Q: The target is the lysine/arginine/ornithine-binding periplasmic protein: MKIAKILIAAAALAIGTGAAQAEIKKVRIGTEGAYPPFNSVDTTGKLIGFDIDIANALCEKMKVECTFVAQDWDGIIPALLAKKYDAIVASMSITDERKEKVDFTIPYYLTPGNFMAPKDTKITEITPEALKGKVVGAQSSTTSATYLEDKYKGTEAKLYPTQDEANADLAAGRLDAVLVDKFVGYEWLEKTDAGKCCKFVGPDLKDVNPQGTGIAVRKEDTELREMLNKAIKEIQADGTYQKINAKYFPFPIN

The starting binder is this nanobody: QVQLQESGGGLVQPGGSLTLSCAASGYTFDYGTSGWFRQAPGKENEGVAAIIISTGRTTYADSVKGRFTISRDNAKDTVYLRMNSLKPEDTAIYYCASIEEVYVRVDDERYWGQGTQVTVSS

Predicted structure:
């Protein structure tokens, strides 16, 4: 049988597979595509935004090929764990609850929460007592939704699959307010016709996202997390981050 | 082997409606984006509407917003463009395009249909 001498390569294949496993060449990235200006889809079907530009810059530093897969927010962590992709770059807040299932990089930006309300609102304060009995929207499975349910127990919380759906109901007068990450709210209020209805109310809420926004990876993928951490530091140090930041915001967000 | 086939084009009067279809073969609409482009006479190709297949999230060019609706039927591997309130400036060849994954370092590798003519005239 002419096969036994080829199978001496099995020991060499084990050595080769060990060497190949030590070299990451391709990273698949999950993102939502529904969270402008961080991640969205343009009219050509291309994923765009701050998260996409950061991911591109990180992949360039790591010298790996990266591709993107769009995934709904509620399924975004389960799909990572099912190995549908290798990293989540989707403006995901770092939380202790999420760390039970995934690991995170260091944060790549920081954002407070803030309430949006109609311009003609009677709301002048955003304390839990002041909002008692109000109908307040947030995107489901976010730190905004958790914060609303934990700190504003006297409100009627309405949760939506996407941020755009919460915003649409605010503009239509079906909500008294929306709790959202400030920079997403800023984009909607300042850069869309629908957002002209509305304004921020109250101060920034730093406690909504106290650990910042990070890239999620599977707990076993320690090498990838370390590569990403190094790349984040490199783009912050060499001016690449600041160039990307300036494309989207007139102020630094790190 | 991936193929996209458009249908539903034709001649219509201003204010009329058409629905374009884009049927895929050799390609499963699972994880990518799909959309419609158009090329009017003497103009460059432009993206008109796009849909994320997995989530149903849509986006539209400003010139068609409120008049055009993109949708999908994943069981049939088909994407639709319903065009209402058609105007003469909507006259173009309409192309279906699909991306299975979005490549971040190069221009998108797309699958393209053959195109279908839409003519809006008085």
């Amino acid at each position: 049988m002419k096969i036994a001498k080829i199978l001496i390569a099995a020991a060499a294949l084990a050595i080769g597979t060990g060497a190949a496993q030590a070299e990451i060449k391709k990273v698949r990235i999950g993102t939502e595509g529904a969270y402008p200006p961080f991640n969205s889809v343009d009219t050509t079907g291309k994923l765009i935004g701050f998260d996409i530009d950061i991911a591109n810059a990180l992949c360039e530093k790591m010298k790996v090929e990266c591709t993107f897969v769009a995934q709904d927010w509620d399924g975004i962590i389960p799909a990572l764990l099912a190995k549908k992709y290798d990293a989540i770059v989707a403006s995901m807040s770092i939380t202790d609850e999420r760390k039970e299932k995934v690991d995170f990089t260091i944060p790549y930006y920081l954002t407070p929460g803030n309430f949006m309300a109609p311009k003609d609102t009677k709301i002048t304060e955003i304390t839990p007592e002041a909002l008692k009995g109000k109908v307040v929207g947030a995107q489901s499975s976010t730190t905004s939704a958790t914060y609303l349910e934990d700190k504003y127990k006297g409100t009627e919380a309405k949760l939506y699959p996407t941020q755009d759906e919460a915003n649409a109901d605010l503009a239509a007068g079906r909500l008294d307010a929306v709790l959202v990450d400030k920079f997403v709210g800023y984009e909607w209020l300042e850069k869309t016709d629908a957002g002209k209805c509305c304004k921020f109310v109250g101060p920034d809420l730093k406690d909504v996202n106290p650990q910042g926004t990070g890239i999620a990876v599977r707990k076993e993928d320690t090498e990838l997390r370390e590569m990403l951490n190094k790349a984040i530091k490199e783009i912050q140090a060499d001016g690449t981050y600041q160039k990307i930041n300036a494309k989207y915001f007139p102020f630094p967000i790190n | 082997q991936v193929q996209l086939q458009e249908s539903g084009g034709g001649l219509v009067q201003p204010g009329g409606s058409l629905t374009l279809s884009c049927a895929a073969s050799g390609y499963t609409f699972d994880y990518g984006t799909s959309g419609w482009f158009r090329q009017a006479p003497g103009k460059e190709n432009e993206g008109v509407a796009a849909i994320i297949i997995s989530t149903g999230r849509t986006t539209y060019a400003d010139s068609v917003k409120g008049r055009f609706t993109i949708s999908r039927d994943n069981a049939k591997d088909t994407v639709y463009l319903r065009m209402n309130s058609l105007k003469p400036e909507d006259t173009a060849i309409y192309y279906c395009a699909s991306i299975e994954e979005v490549y971040v370092r190069v221009d998108d590798e797309r699958y393209w249909g053959q195109g279908t003519q839409v003519t809006v005239s008085s």

A: Every structure and outcome here is computed, and none is measured.

Q: Numbering sequentially along each chain, tell me plainly whether T55V in the binder helps or harms binding.

A: Neither, really, by prediction. T55 in CDR2 rests against target D72, which valine only grazes. That contact seems to contribute little, and the starting design remains the running best.

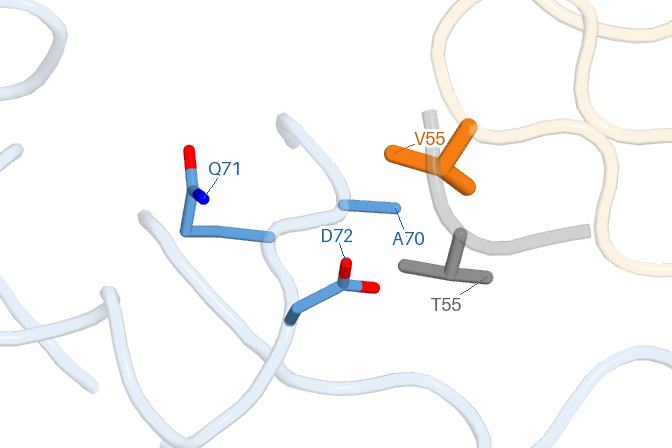
T55V beside target A70, Q71 and D72, with the old side chain gray, the new one orange and target residues blue. Only one of the repeated predictions is pictured each time, with dashes for its possible hydrogen bonds; the description keeps to bonds found in a majority of the models.

Q: Does I52T make the nanobody a weaker binder?

A: No, predicted binding is about unchanged, and isoleucine stays. Binder I52 in CDR2 lies against target G33, V41 and A70, while the smaller threonine just brushes V41 and A70. Binder R57 also loses its salt bridge to target D164, but binder T55 gains contact with target A70, perhaps compensating.

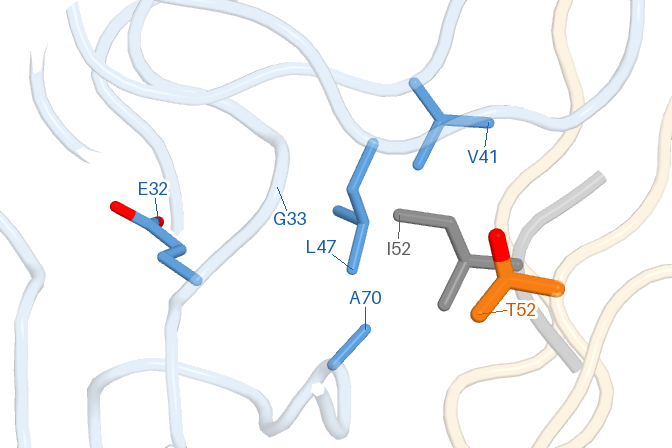
I52T with target E32, G33, V41, L47 and A70.

Q: I only have budget for variants that improve binding. Does T59R with R105I qualify?

A: It doesn't; predicted binding is flat. In CDR2, R59 keeps threonine's contacts with target V41, D42 and T43 and adds a hydrogen bond to the V41 backbone. In CDR3, R105 hardly reaches target V64, whereas I105 leans on target K46. These added contacts bring no net gain, so neither substitution is kept.

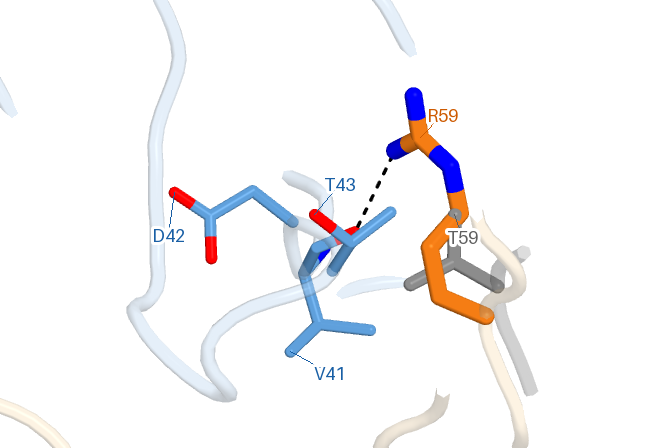
T59R with target V41, D42 and T43.

Q: How does R110K affect recognition of the target?

A: Recognition is predicted to suffer badly, so arginine stays. R110 in CDR3 sits against target T44, hydrogen bonding to its side chain and backbone. With lysine, the binder cannot be placed reliably. Both residues are positive, so arginine's broad, branched hydrogen-bonding group probably matters more than charge alone.

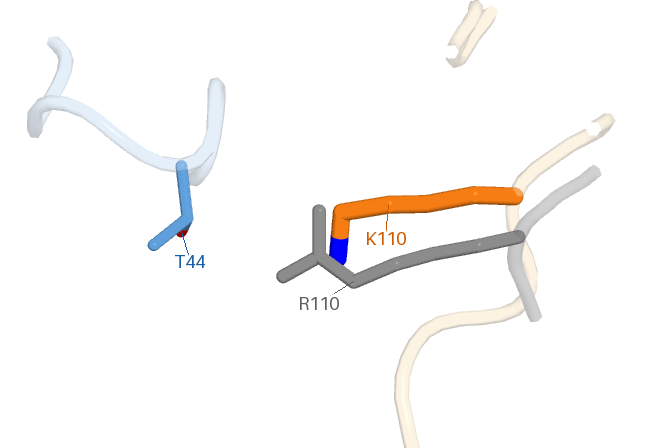
R110K with target T44.

Q: Does Y31Q with T55S leave binding better or worse than the running best?

A: Neither; modelled binding looks about equal, and the pair is dropped. Y31 in CDR1 lies against target V69 and K84, which glutamine only skims. S55 preserves threonine's contact with target D72, and binder S54 gains a hydrogen bond to that residue's backbone. The aromatic ring appears dispensable here.

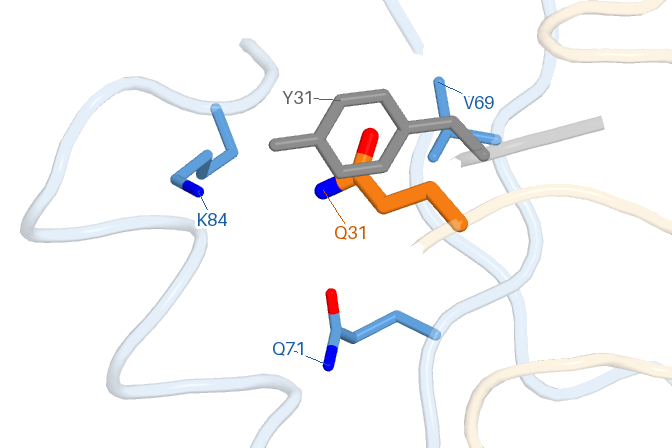
Y31Q with target V69, Q71 and K84.

Q: Suppose I99R and R110S are introduced. What happens to binding?

A: It is expected to weaken greatly, and neither is kept. I99 in CDR3 has only glancing contact with target T44 and G45, and the variant has no dependable bound structure. Serine is probably too short to replace R110's bonds to target T44, though the arginine at 99 may share the blame.

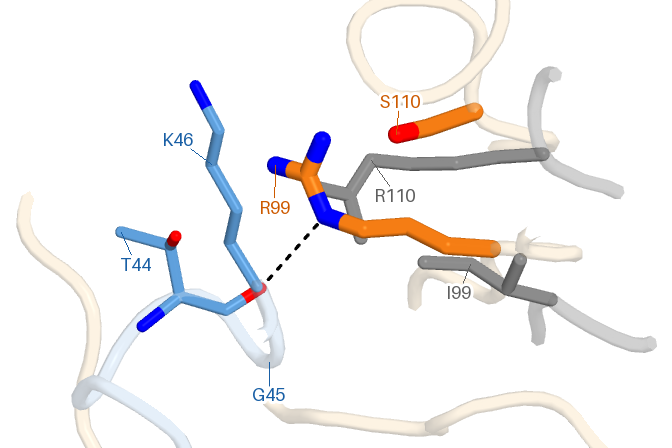
I99R and R110S with target T44, G45 and K46.

Q: Tell me plainly whether I99S with V104T helps or harms.

A: It helps, by prediction, and this becomes the running best. S99 makes no lasting target contact. V104 in CDR3 touches target N56 and F68; T104 nestles against target L47, I52 and F68 and hydrogen bonds to N56, on a helix. Threonine has valine's shape plus a hydroxyl, which plausibly suits a greasy patch with a polar edge.

Elsewhere, binder T59 and Y103 gain hydrogen bonds to the target backbone at D42 and T44, respectively. This step cannot divide the credit between the substitutions.

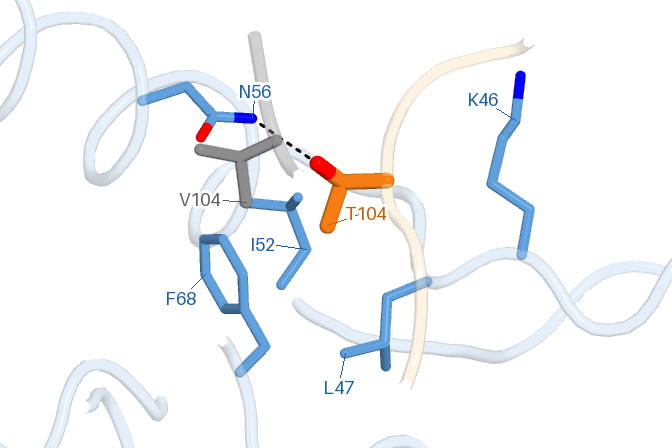
V104T with target K46, L47, I52, N56 and F68, the old binder overlaid on the new pose.

Q: Does T59K with T104F make this a weaker binder?

A: Yes, far weaker in the prediction, so both threonines stay. T59 bonds to the target's D42 backbone and T104 to target N56, and both lose their hydroxyls. Phenylalanine may also be too bulky, but without a trustworthy pose or separate variants, the cause is uncertain.

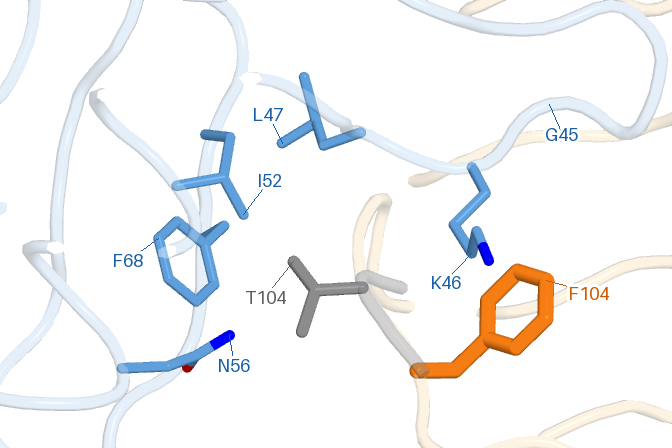
T104F with target L47, I52, N56 and F68, the variant overlaid on the earlier design's pose.

Q: Does R110W qualify for a budget limited to improvements?

A: It doesn't; predicted binding falls sharply, and no convincing complex emerges. R110 has no steady target contact in the running best, so the contacts don't explain the loss. The substitution is set aside.

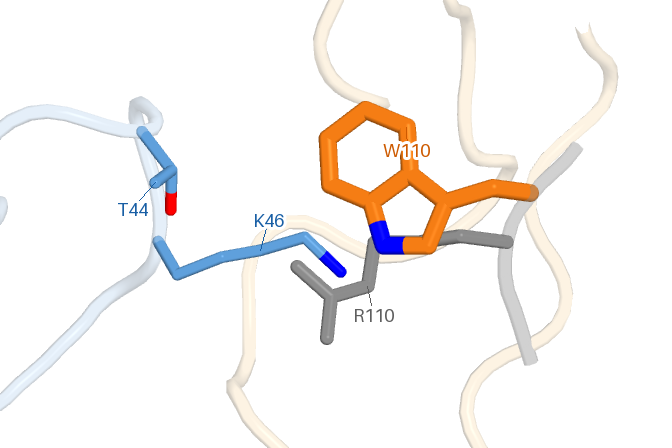
R110W with target T44 and K46.

Q: Help me understand the effect of Y103D on recognition.

A: Predicted recognition suffers, and tyrosine stays. Y103 in CDR3 lies along target G45 and K46, hydrogen bonds to the T44 backbone and pairs backbone to backbone with L47. Aspartate keeps only faint contact with target K46 and L47. Despite the nearby lysine, its short, charged side chain may be costly to pull out of water.

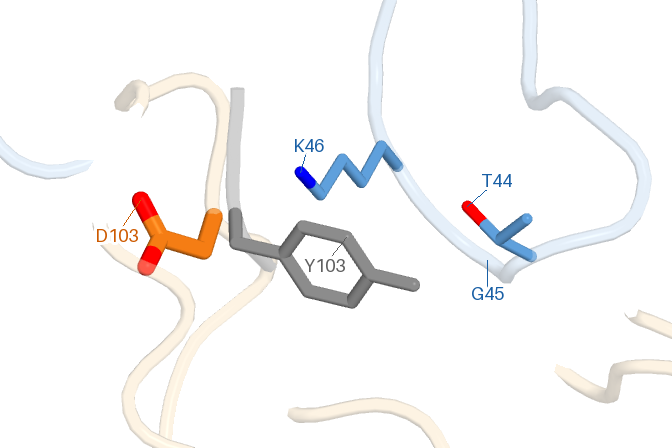
Y103D with target T44, G45 and K46.

Q: Is binding with T104N better or worse than the running best?

A: Worse, as modelled, so it is dropped. Asparagine loses threonine's packing against target L47, I52 and F68 and scarcely meets N56. Polarity alone seems insufficient; threonine's compact shape and methyl group probably fit this patch better.

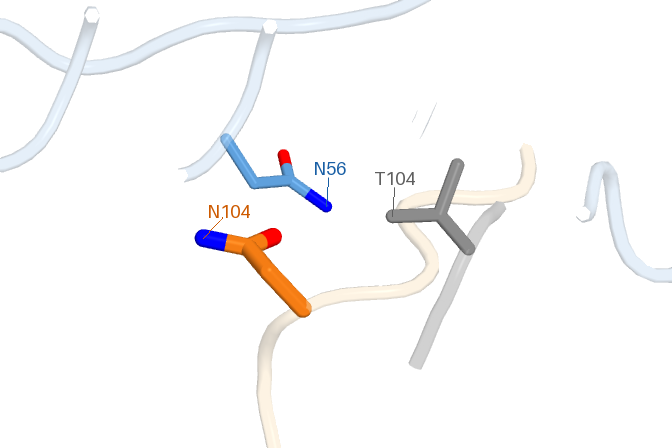
T104N with target N56, the old binder overlaid on the new pose.

Q: Suppose the next step is T104G. What happens?

A: Binding is predicted to weaken, and threonine stays. Glycine's backbone hydrogen bonds to target N56, but no side chain remains to cover L47, I52 and F68. Binder T33 and Y103 also lose hydrogen bonds to the target backbone. Lost packing and a floppier loop could both contribute.

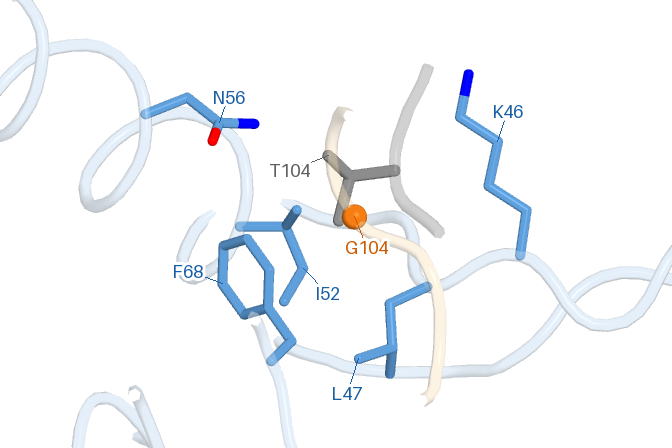
T104G with target K46, L47, I52, N56 and F68.

Q: Plainly, does Y103A with T104A help or harm?

A: Neither, really, in the prediction, and the running best stands. A103 loses tyrosine's bond to target T44 but retains contact with target K46 and backbone pairing with L47. A104 still touches target F68 and bonds to N56 through its own backbone. Compared with glycine, this suggests that even a methyl group is useful at 104, though the substitution at 103 clouds the comparison.

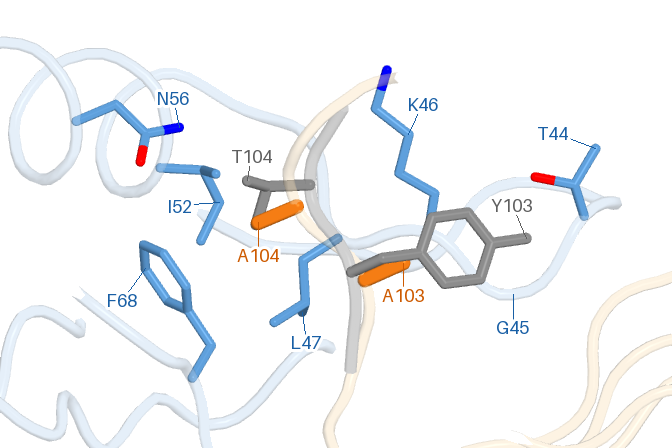
Y103A and T104A with target T44, G45, K46, L47, I52, N56 and F68.

Q: Does S54D with Y103Q weaken the binder?

A: No, computed binding is essentially unchanged, and neither is carried forward. In CDR2, D54 gives up serine's hydrogen bond to the target's A70 backbone. Q103, like alanine, holds on to target K46 and the backbone pairing with L47. That pairing, which aspartate at 103 loses, may matter more than the ring in this pose.

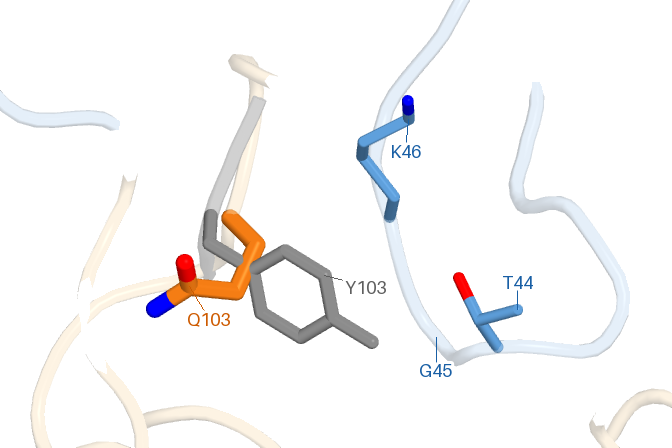
Y103Q with target T44, G45 and K46.

Q: On the same budget, does T33R qualify?

A: It qualifies; predicted binding goes up, and it joins the running best. T33 in CDR1 touches target G45 and bonds to its backbone. Arginine instead hydrogen bonds to both the side chain and backbone of target T44 while lying along G45 and K46. Its reach and multiple donors appear well suited to this loop's oxygens, outweighing the hydrogen bonds that binder T59 and Y103 lose.

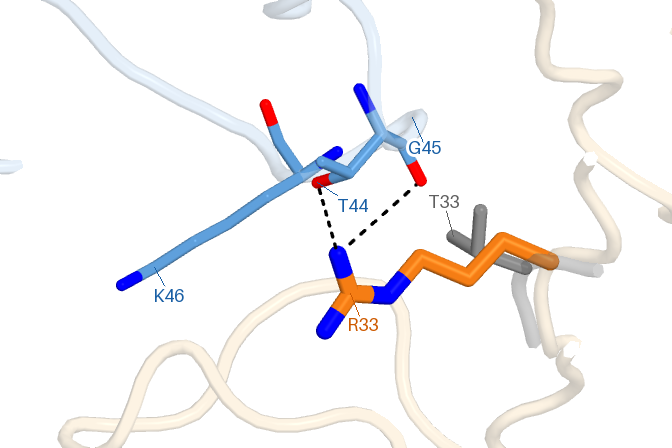
T33R with target T44, G45 and K46.

Q: What does R110W do to recognition in this running best?

A: Predicted recognition improves, and the substitution is kept. R110 has no persistent target contact, and tryptophan only brushes target T44. Binder R57 and T59 gain hydrogen bonds to the target backbone at E32 and D42, respectively.

The background in which R110W does so poorly differs only in lacking T33R. A reasonable inference is that R33 now secures target T44, freeing position 110, although tryptophan's own light contact hardly explains the gain.

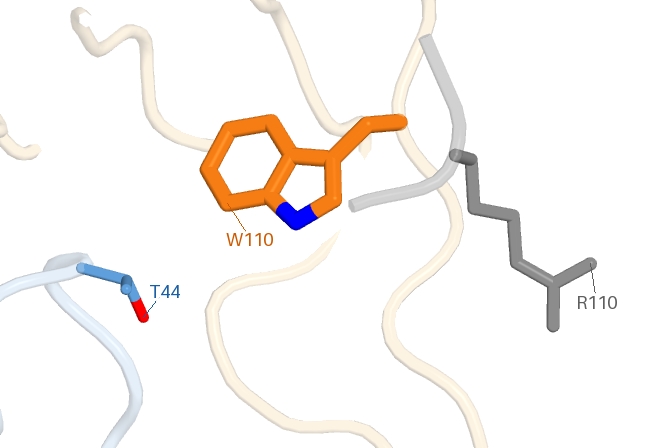
R110W with target T44.

Q: Does Y103R leave binding better or worse than the running best?

A: Far worse, by prediction, so tyrosine stays. In the running best, Y103 now sits against target K46, L47, I52, N56 and F68 and hydrogen bonds to N56, largely the site T104 occupies earlier. The arginine variant yields no reliable pose. Its charge probably sits poorly on a hydrophobic patch beside a lysine.

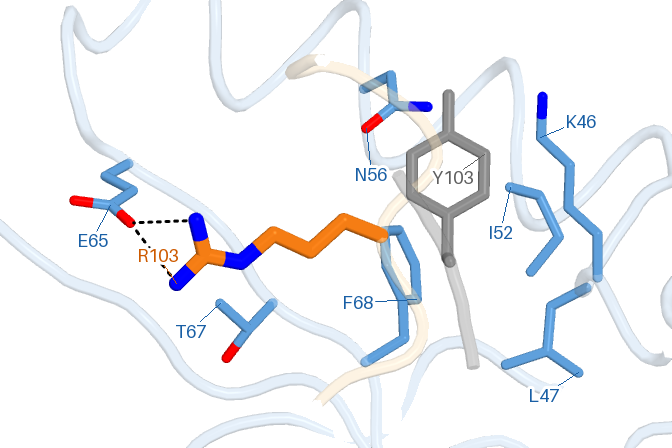
Y103R with target K46, L47, I52, N56, E65, T67 and F68.

Q: Which design is best overall?

A: The one carrying T33R, I99S, V104T and R110W: QVQLQESGGGLVQPGGSLTLSCAASGYTFDYGRSGWFRQAPGKENEGVAAIIISTGRTTYADSVKGRFTISRDNAKDTVYLRMNSLKPEDTAIYYCASSEEVYTRVDDEWYWGQGTQVTVSS

Its interface is confidently modelled, and its predicted binding is far better than the starting design's.

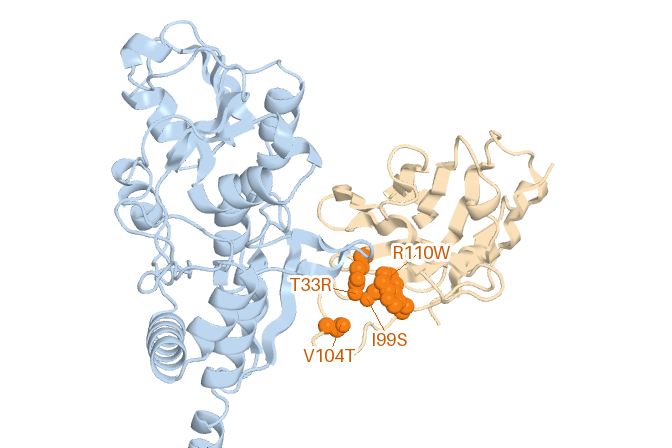
The final complex, with the target pale blue, the binder pale orange and side chains that differ from the start as orange spheres.

Q: What does this target want from a binder?

A: The predictions favor an arginine that hydrogen bonds to the side chain and backbone of target T44, supplied by binder position 110 at the start and 33 at the end. They favor tryptophan at 110 only with R33 present.

They also favor a CDR3 that pairs with the target's L47 backbone, covers target L47, I52 and F68, and offers N56 a hydrogen bond. In the final design, binder V102 supplies the pairing and Y103 most of the cover. Uncharged side chains combining nonpolar surface with a hydroxyl seem to suit that patch. Binder positions 31, 52, 54 and 55 tolerate the substitutions tried, without gain.

The predictions argue against replacing R110 without R33 in place, against aspartate or arginine at 103, against glycine or asparagine at 104, and against combining T59K with T104F.